A glutamate on an exposed strand of the target, actinodefensin-associated protein B from Actinomycetes, sat at the centre of this binding site. It offered a nanobody both a negative charge and a stretch of backbone to pair with, and hydrophobic surface lay on either side. All structures and outcomes described here were computed, and none was checked by experiment.

Target sequence: MTGGPVSRPAGSPLRLAPHVTYTSLPHGGGVLVNGVTLEVAECGEYHSRIIDRLLVRGMPDPQDIPAARAVCEELIHGGWLTVSLPDL

Starting nanobody sequence: QVQLVETGGGLVQAGGSLRLSCAASGNILRGYTLGWYRQAPGKQRELVAAINIFGEIKYADSVQGRFTISRDNAKNAVYLQMNSLTPEDTAVYFCNALRRILFGPGGTYDYWGQGTQVTVSS

Structure prediction before any mutation:
């Protein structure tokens, strides 16, 4: 994935990219897996909660916590999340 | 820090079998995606087999059905059973251990062994 979400409005729906799964770990945190490449990426509990928030609320707004935008951008750039098609 | 050491390479006739082993220092393989890669002279290094922390496995099309990757948590090791070998399997085989931690003081932990030569003669 090479594009950024710069022109996407806050609240735009986010979802896991094709073939990506997200699994909670027993002691906190989460793991993202690409089912095609078998790439595995983990994060701690703090960032796992941010991922949960993004999947529920969509693209973060400017008034959200600064970490939410950074996490969103990193996960979209890394091919873990994608923005759903716009609902007009 | 992780050091990976491959063993089990050698010369084998076509149709034969070899079992490669990769032992890790530091008792850490449980948290890593483990893989075997190979590189023949003049070619790019290619994935042969990988197994992730959930036990999901991927094989290159060229080895599917002939090679089996497995891991042994008690021995902190990963293996590649290679059956029905052909001269096209001749290469240096490398063990890889990969763990990616996103955000914060995370990072990508990507360790490679030195490689072991596998030569398959006609």

Residues are numbered sequentially along each chain, without an antibody numbering scheme. In the starting model, the nanobody's CDR3 ran beside target Glu42, and its Phe103 reached the neighbouring helices. CDR2 covered the target's Val31, Val33, Leu38 and Val40. Every mutation was made in the nanobody, and each candidate was compared with the best design so far, initially the starting one.

The first candidate put tyrosine in place of Arg100 and histidine in place of Leu102, and predicted binding was greatly reduced. Both original CDR3 residues had packed against target Ala41 and made backbone hydrogen bonds with Glu42, while Arg100 also formed a salt bridge with Glu39. The candidate had no reliable pose, so its own contacts could not be read.

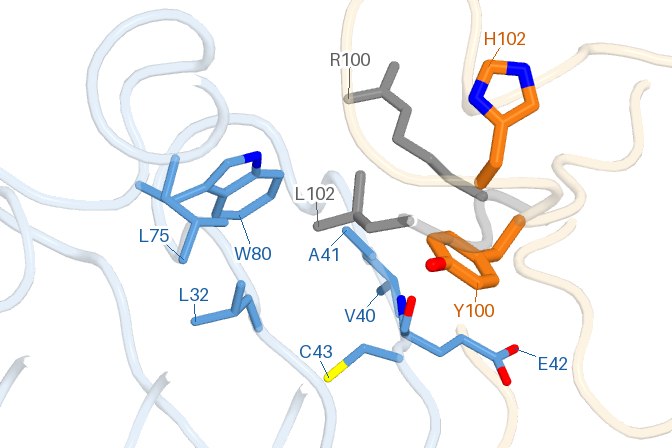
Tyr100 and His102 laid onto the earlier pose near target Ala41, Glu42 and Trp80, with old side chains gray, new ones orange and target residues blue. Only one of the repeated predictions is pictured each time, with dashes for its possible hydrogen bonds; some don't hold up in repeat predictions, and the text doesn't count them.

With glutamate in place of Phe54 and asparagine in place of Arg100, predicted binding fell sharply, and no dependable complex emerged. Phe54, in CDR2, had rested on target Val31 and Val33. A charge probably suited those valines poorly, but the loss of Arg100 could also have been responsible.

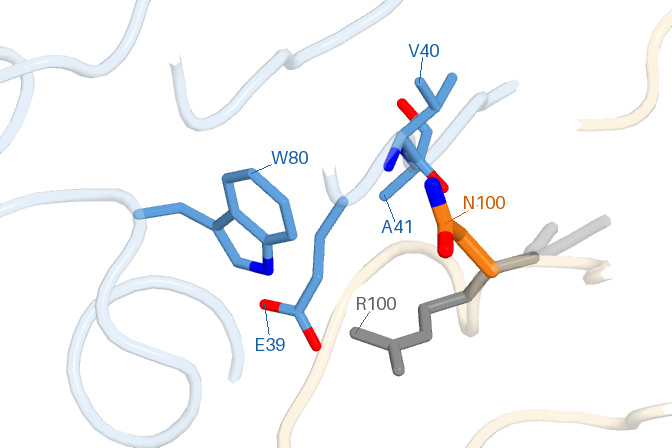
Asn100 laid onto the earlier pose near target Glu39, Val40 and Ala41.

Asparagine in place of Arg100, now paired with isoleucine in place of Leu102, greatly reduced predicted binding and left the pose uncertain. Isoleucine kept the hydrophobic character but branched closer to the backbone, and asparagine had no charge to offer target Glu39. Either might have disturbed the pairing with the target strand.

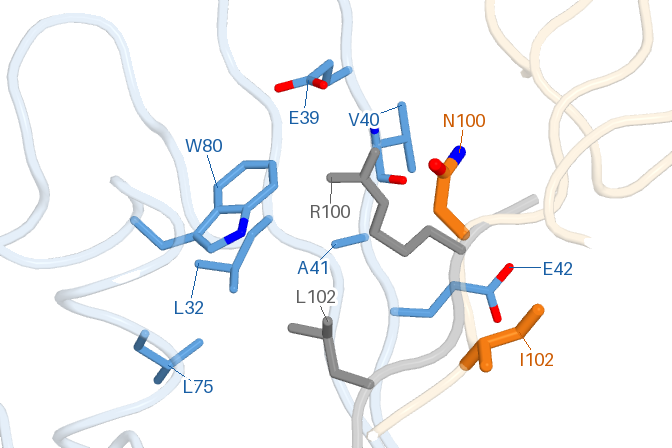
Asn100 and Ile102 laid onto the earlier pose near target Glu39, Ala41 and Glu42.

Phenylalanine in place of Ala50, with isoleucine in place of Phe103, reduced predicted binding. In CDR2, Phe50 packed against target Leu38, which alanine had only grazed. Ile103 kept the contacts with target His47, Val71, Glu74 and Leu75 but lost Cys43, suggesting that it filled this pocket less fully. Other contacts shifted too: Lys58 stopped packing on Leu38 and Ile101 on Glu42, while Ile53, Glu56 and Leu102 gained contact with target Val40, Leu38 and Trp80, respectively.

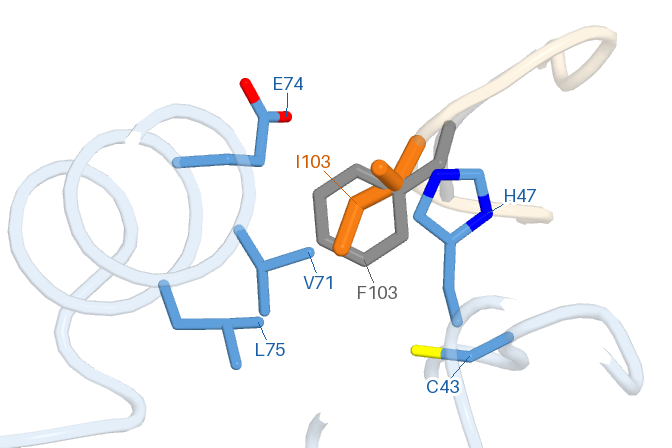
Isoleucine in place of Phe103, with target Cys43, His47, Val71, Glu74 and Leu75.

The next candidate carried glutamate in place of Lys58 and methionine in place of Arg100. Predicted binding dropped steeply, with no trustworthy pose. Lys58, in CDR2, had lain against target Leu38 and donated a hydrogen bond to the backbone of Val36, which glutamate could not do. The pair also made the nanobody more negative opposite an acidic strand.

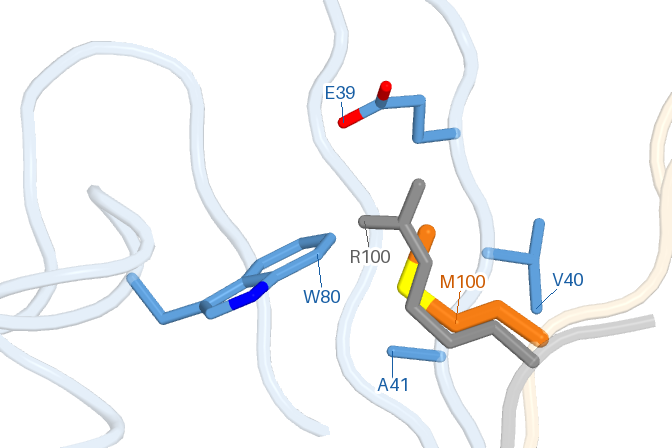
Methionine in place of Arg100, with target Glu39, Val40 and Ala41.

Serine in place of Phe54 and tyrosine in place of Phe103 brought a large reduction in predicted binding, and the model could not place the nanobody reliably. Serine offered little to cover target Val31 and Val33, while tyrosine added a hydroxyl to the ring that had sat against Val71 and Leu75. Both hydrophobic anchors changed together, so their effects could not be separated.

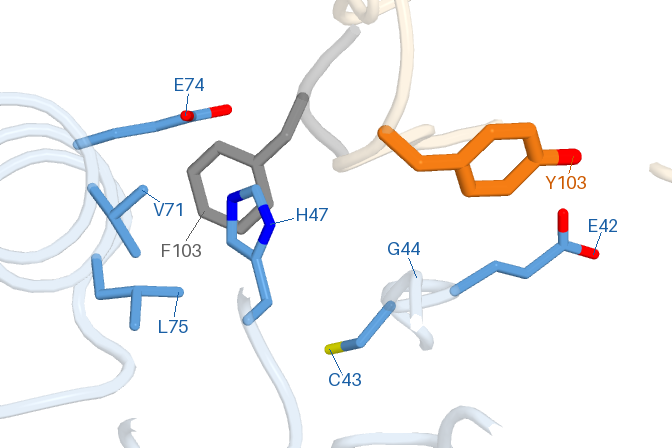
Tyrosine in place of Phe103, with target Cys43, His47, Val71 and Leu75.

With aspartate in place of Asn52 and lysine in place of Arg99, predicted binding was much reduced and the pose was unresolved. Asn52, in CDR2, had packed on target Val40, where a charge may have been costly to bury. Arg99, in CDR3, had formed a salt bridge with Glu42, and lysine kept the charge without arginine's broad hydrogen-bonding group.

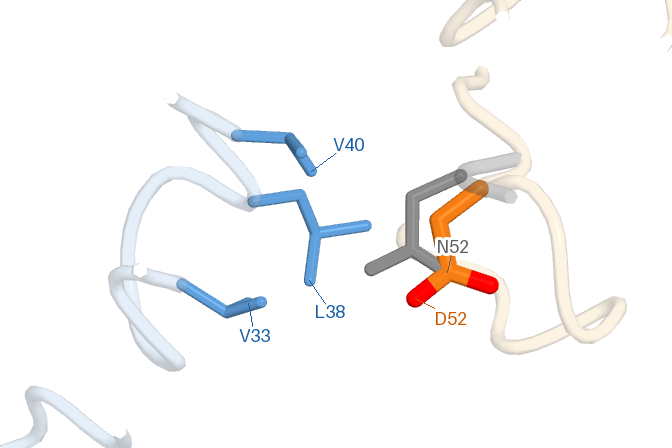
Asp52 laid onto the earlier pose near target Val33, Leu38 and Val40.

Arginine in place of Leu102, together with leucine in place of Gly104, also greatly reduced predicted binding and gave no credible pose. A long charged side chain replaced the leucine against target Ala41. Gly104 had only brushed target His47, but its flexibility may have helped CDR3 turn.

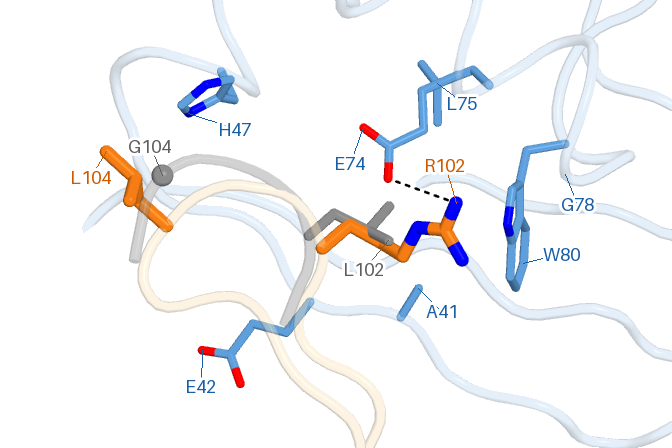
Arg102 and Leu104, with target Ala41, Glu42, His47 and Trp80.

Glutamate in place of Ile101, on its own, reduced predicted binding. Ile101 had packed against target Glu42, so the mutation brought like charges together. Repulsion was a plausible cause, although the pose was too uncertain to show it.

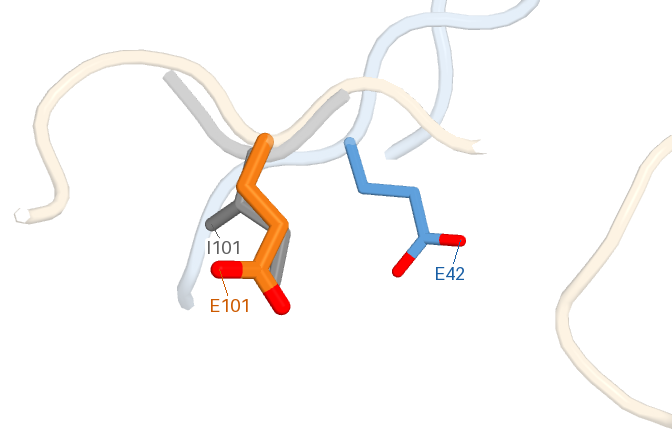
Glutamate in place of Ile101, with target Glu42.

When leucine in place of Gly55 was combined with leucine in place of Ile101, predicted binding was reduced. Leu101 still packed on target Glu42, and position 55 in CDR2 made no stable contact before or after. The contacts did not explain the loss, though either mutation could have altered loop shape.

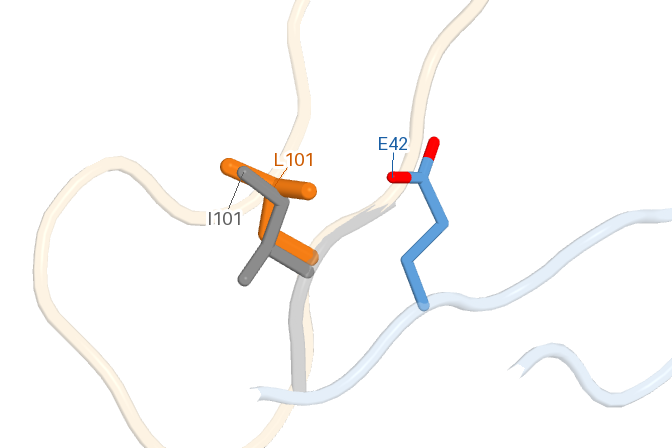
Leucine in place of Ile101, with target Glu42.

Arginine in place of Ile53 and methionine in place of Glu56, both in CDR2, improved predicted binding. Ile53 had scarcely reached target Val40, whereas Arg53 formed a salt bridge with Glu42. Glu56 had only skimmed Val33 and Leu38, whereas Met56 settled against both and against Gly35. Each new side chain appeared to match its surroundings, though neither was tested alone. This candidate became the best design so far, and both mutations were carried forward.

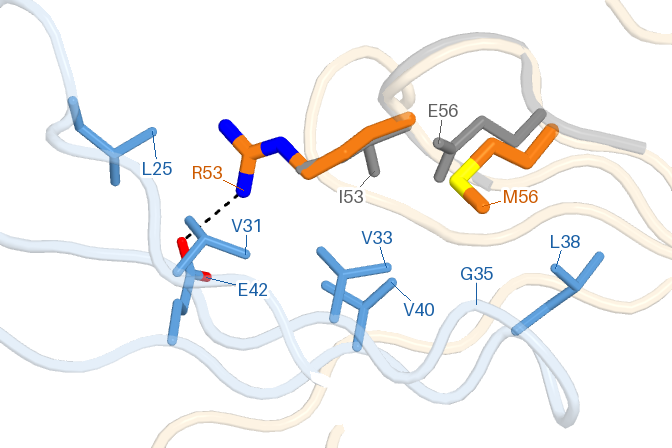
Arg53 and Met56, with target Val33, Gly35, Leu38, Val40 and Glu42.

Valine in place of Ile101 left predicted binding essentially unchanged. The smaller side chain still packed on target Glu42, suggesting that isoleucine's extra carbon contributed little. Ile101 stayed.

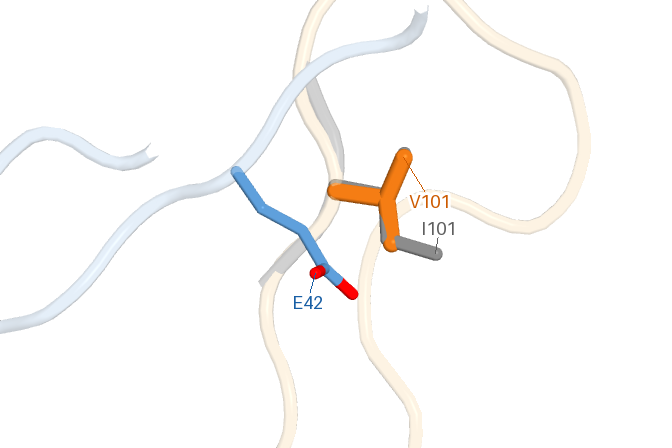
Valine in place of Ile101, with target Glu42.

Tyrosine in place of Arg100, this time with serine in place of Leu102, greatly reduced predicted binding and yielded no reliable pose. In the best design so far, both original residues packed on target Ala41 and paired with the Glu42 backbone, but Arg100 no longer bridged to Glu39. Loss of that salt bridge was therefore unlikely to be the explanation, and disturbed strand pairing seemed more plausible.

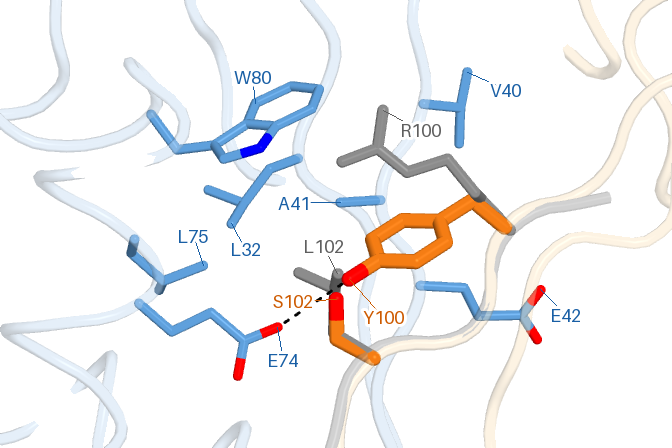
Tyr100 and Ser102, with target Ala41, Glu42 and Trp80.

Tryptophan in place of Phe54 was a single mutation, and predicted binding fell a long way. The larger ring kept target Val31 and Val33 and reached Val40 as well, so the contacts alone did not account for the result. Its bulk may have fitted this patch poorly despite touching more of it.

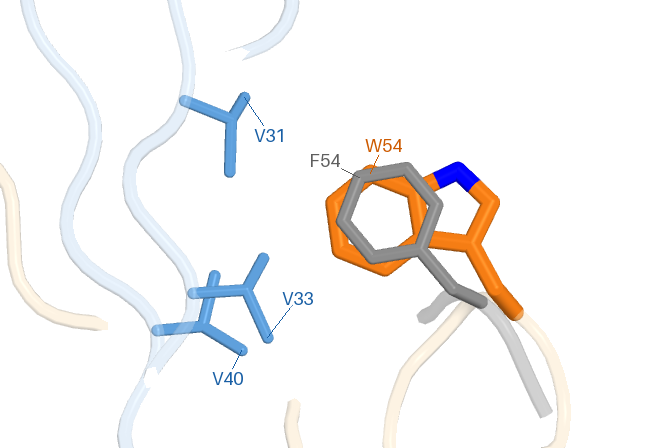
Tryptophan in place of Phe54, with target Val31, Val33 and Val40.

With threonine in place of Ile28 in CDR1 and glutamate in place of Gly104 in CDR3, predicted binding improved. Neither position held a stable contact with the target before or after, so any benefit was presumably indirect. It did show that glycine was not required at position 104. Both mutations joined the best design so far.

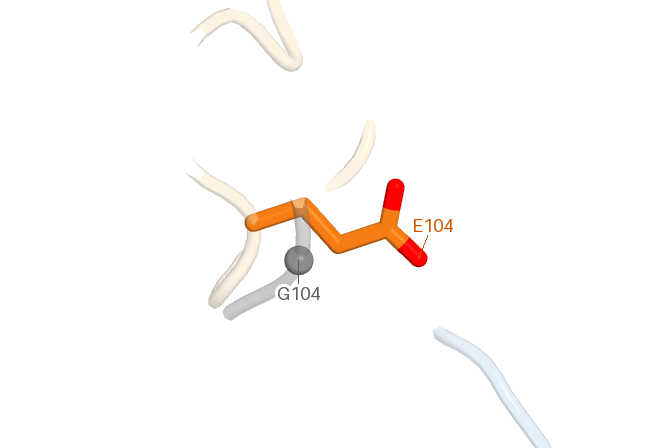
Glutamate in place of Gly104, with no target residue close enough to be drawn.

On this updated background, valine in place of Ile101 again left predicted binding about the same. Both side chains packed on target Glu42, and both branch next to the backbone, a shape that tends to suit extended strands. Isoleucine was retained.

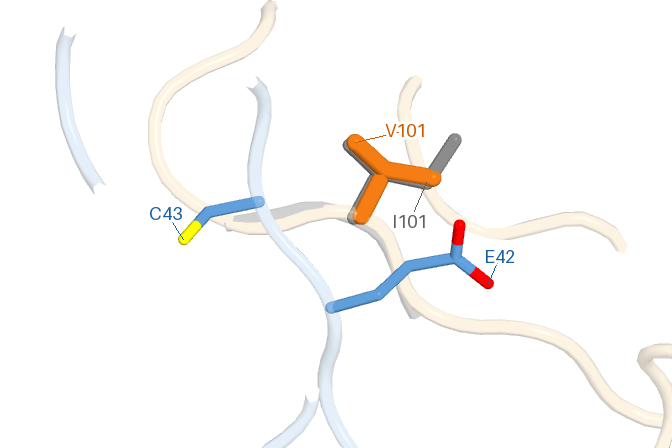
Valine in place of Ile101, with target Glu42 and Cys43.

Leucine in place of Gly31, in CDR1, improved predicted binding and was kept. The position made only glancing contact with target Glu42 either way. Leucine may have restrained the loop, but the contacts offered no explanation.

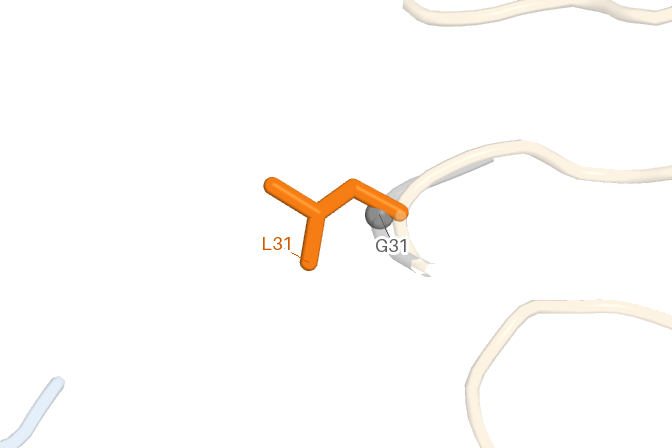
Leucine in place of Gly31, with no target residue close enough to be drawn.

That candidate was the best overall, carrying Thr28, Leu31, Arg53, Met56 and Glu104. Its predicted binding was greatly improved over the start, and its interface was modelled with confidence.

Final nanobody sequence: QVQLVETGGGLVQAGGSLRLSCAASGNTLRLYTLGWYRQAPGKQRELVAAINRFGMIKYADSVQGRFTISRDNAKNAVYLQMNSLTPEDTAVYFCNALRRILFEPGGTYDYWGQGTQVTVSS

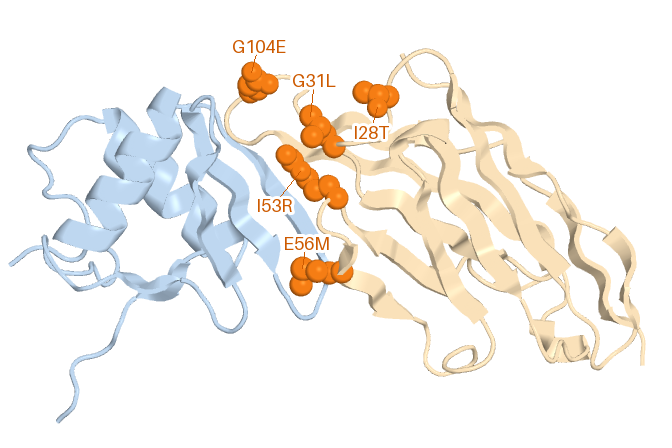
The final complex, with the target pale blue, the nanobody pale orange and side chains that differ from the start as orange spheres.

The predictions favored a binder that met target Glu42 with salt bridges from Arg53 and Arg99 and backbone hydrogen bonds from Arg100 and Leu102, with isoleucine or valine between them at position 101. On one flank, they favored Phe103 in the pocket formed by target Cys43, His47, Val71, Glu74 and Leu75. On the other, they favored Phe54 and Met56 over the hydrophobic patch around target Val33, with neutral Asn52 on Val40 and Lys58 on Leu38.

The clearest things to avoid were tryptophan at binder position 54 and glutamate at 101, each unfavorable alone. Every candidate that replaced Arg100, Leu102 or Phe103 also had reduced predicted binding, so keeping them was the safer course, although those mutations always came in pairs and their individual costs remained unknown.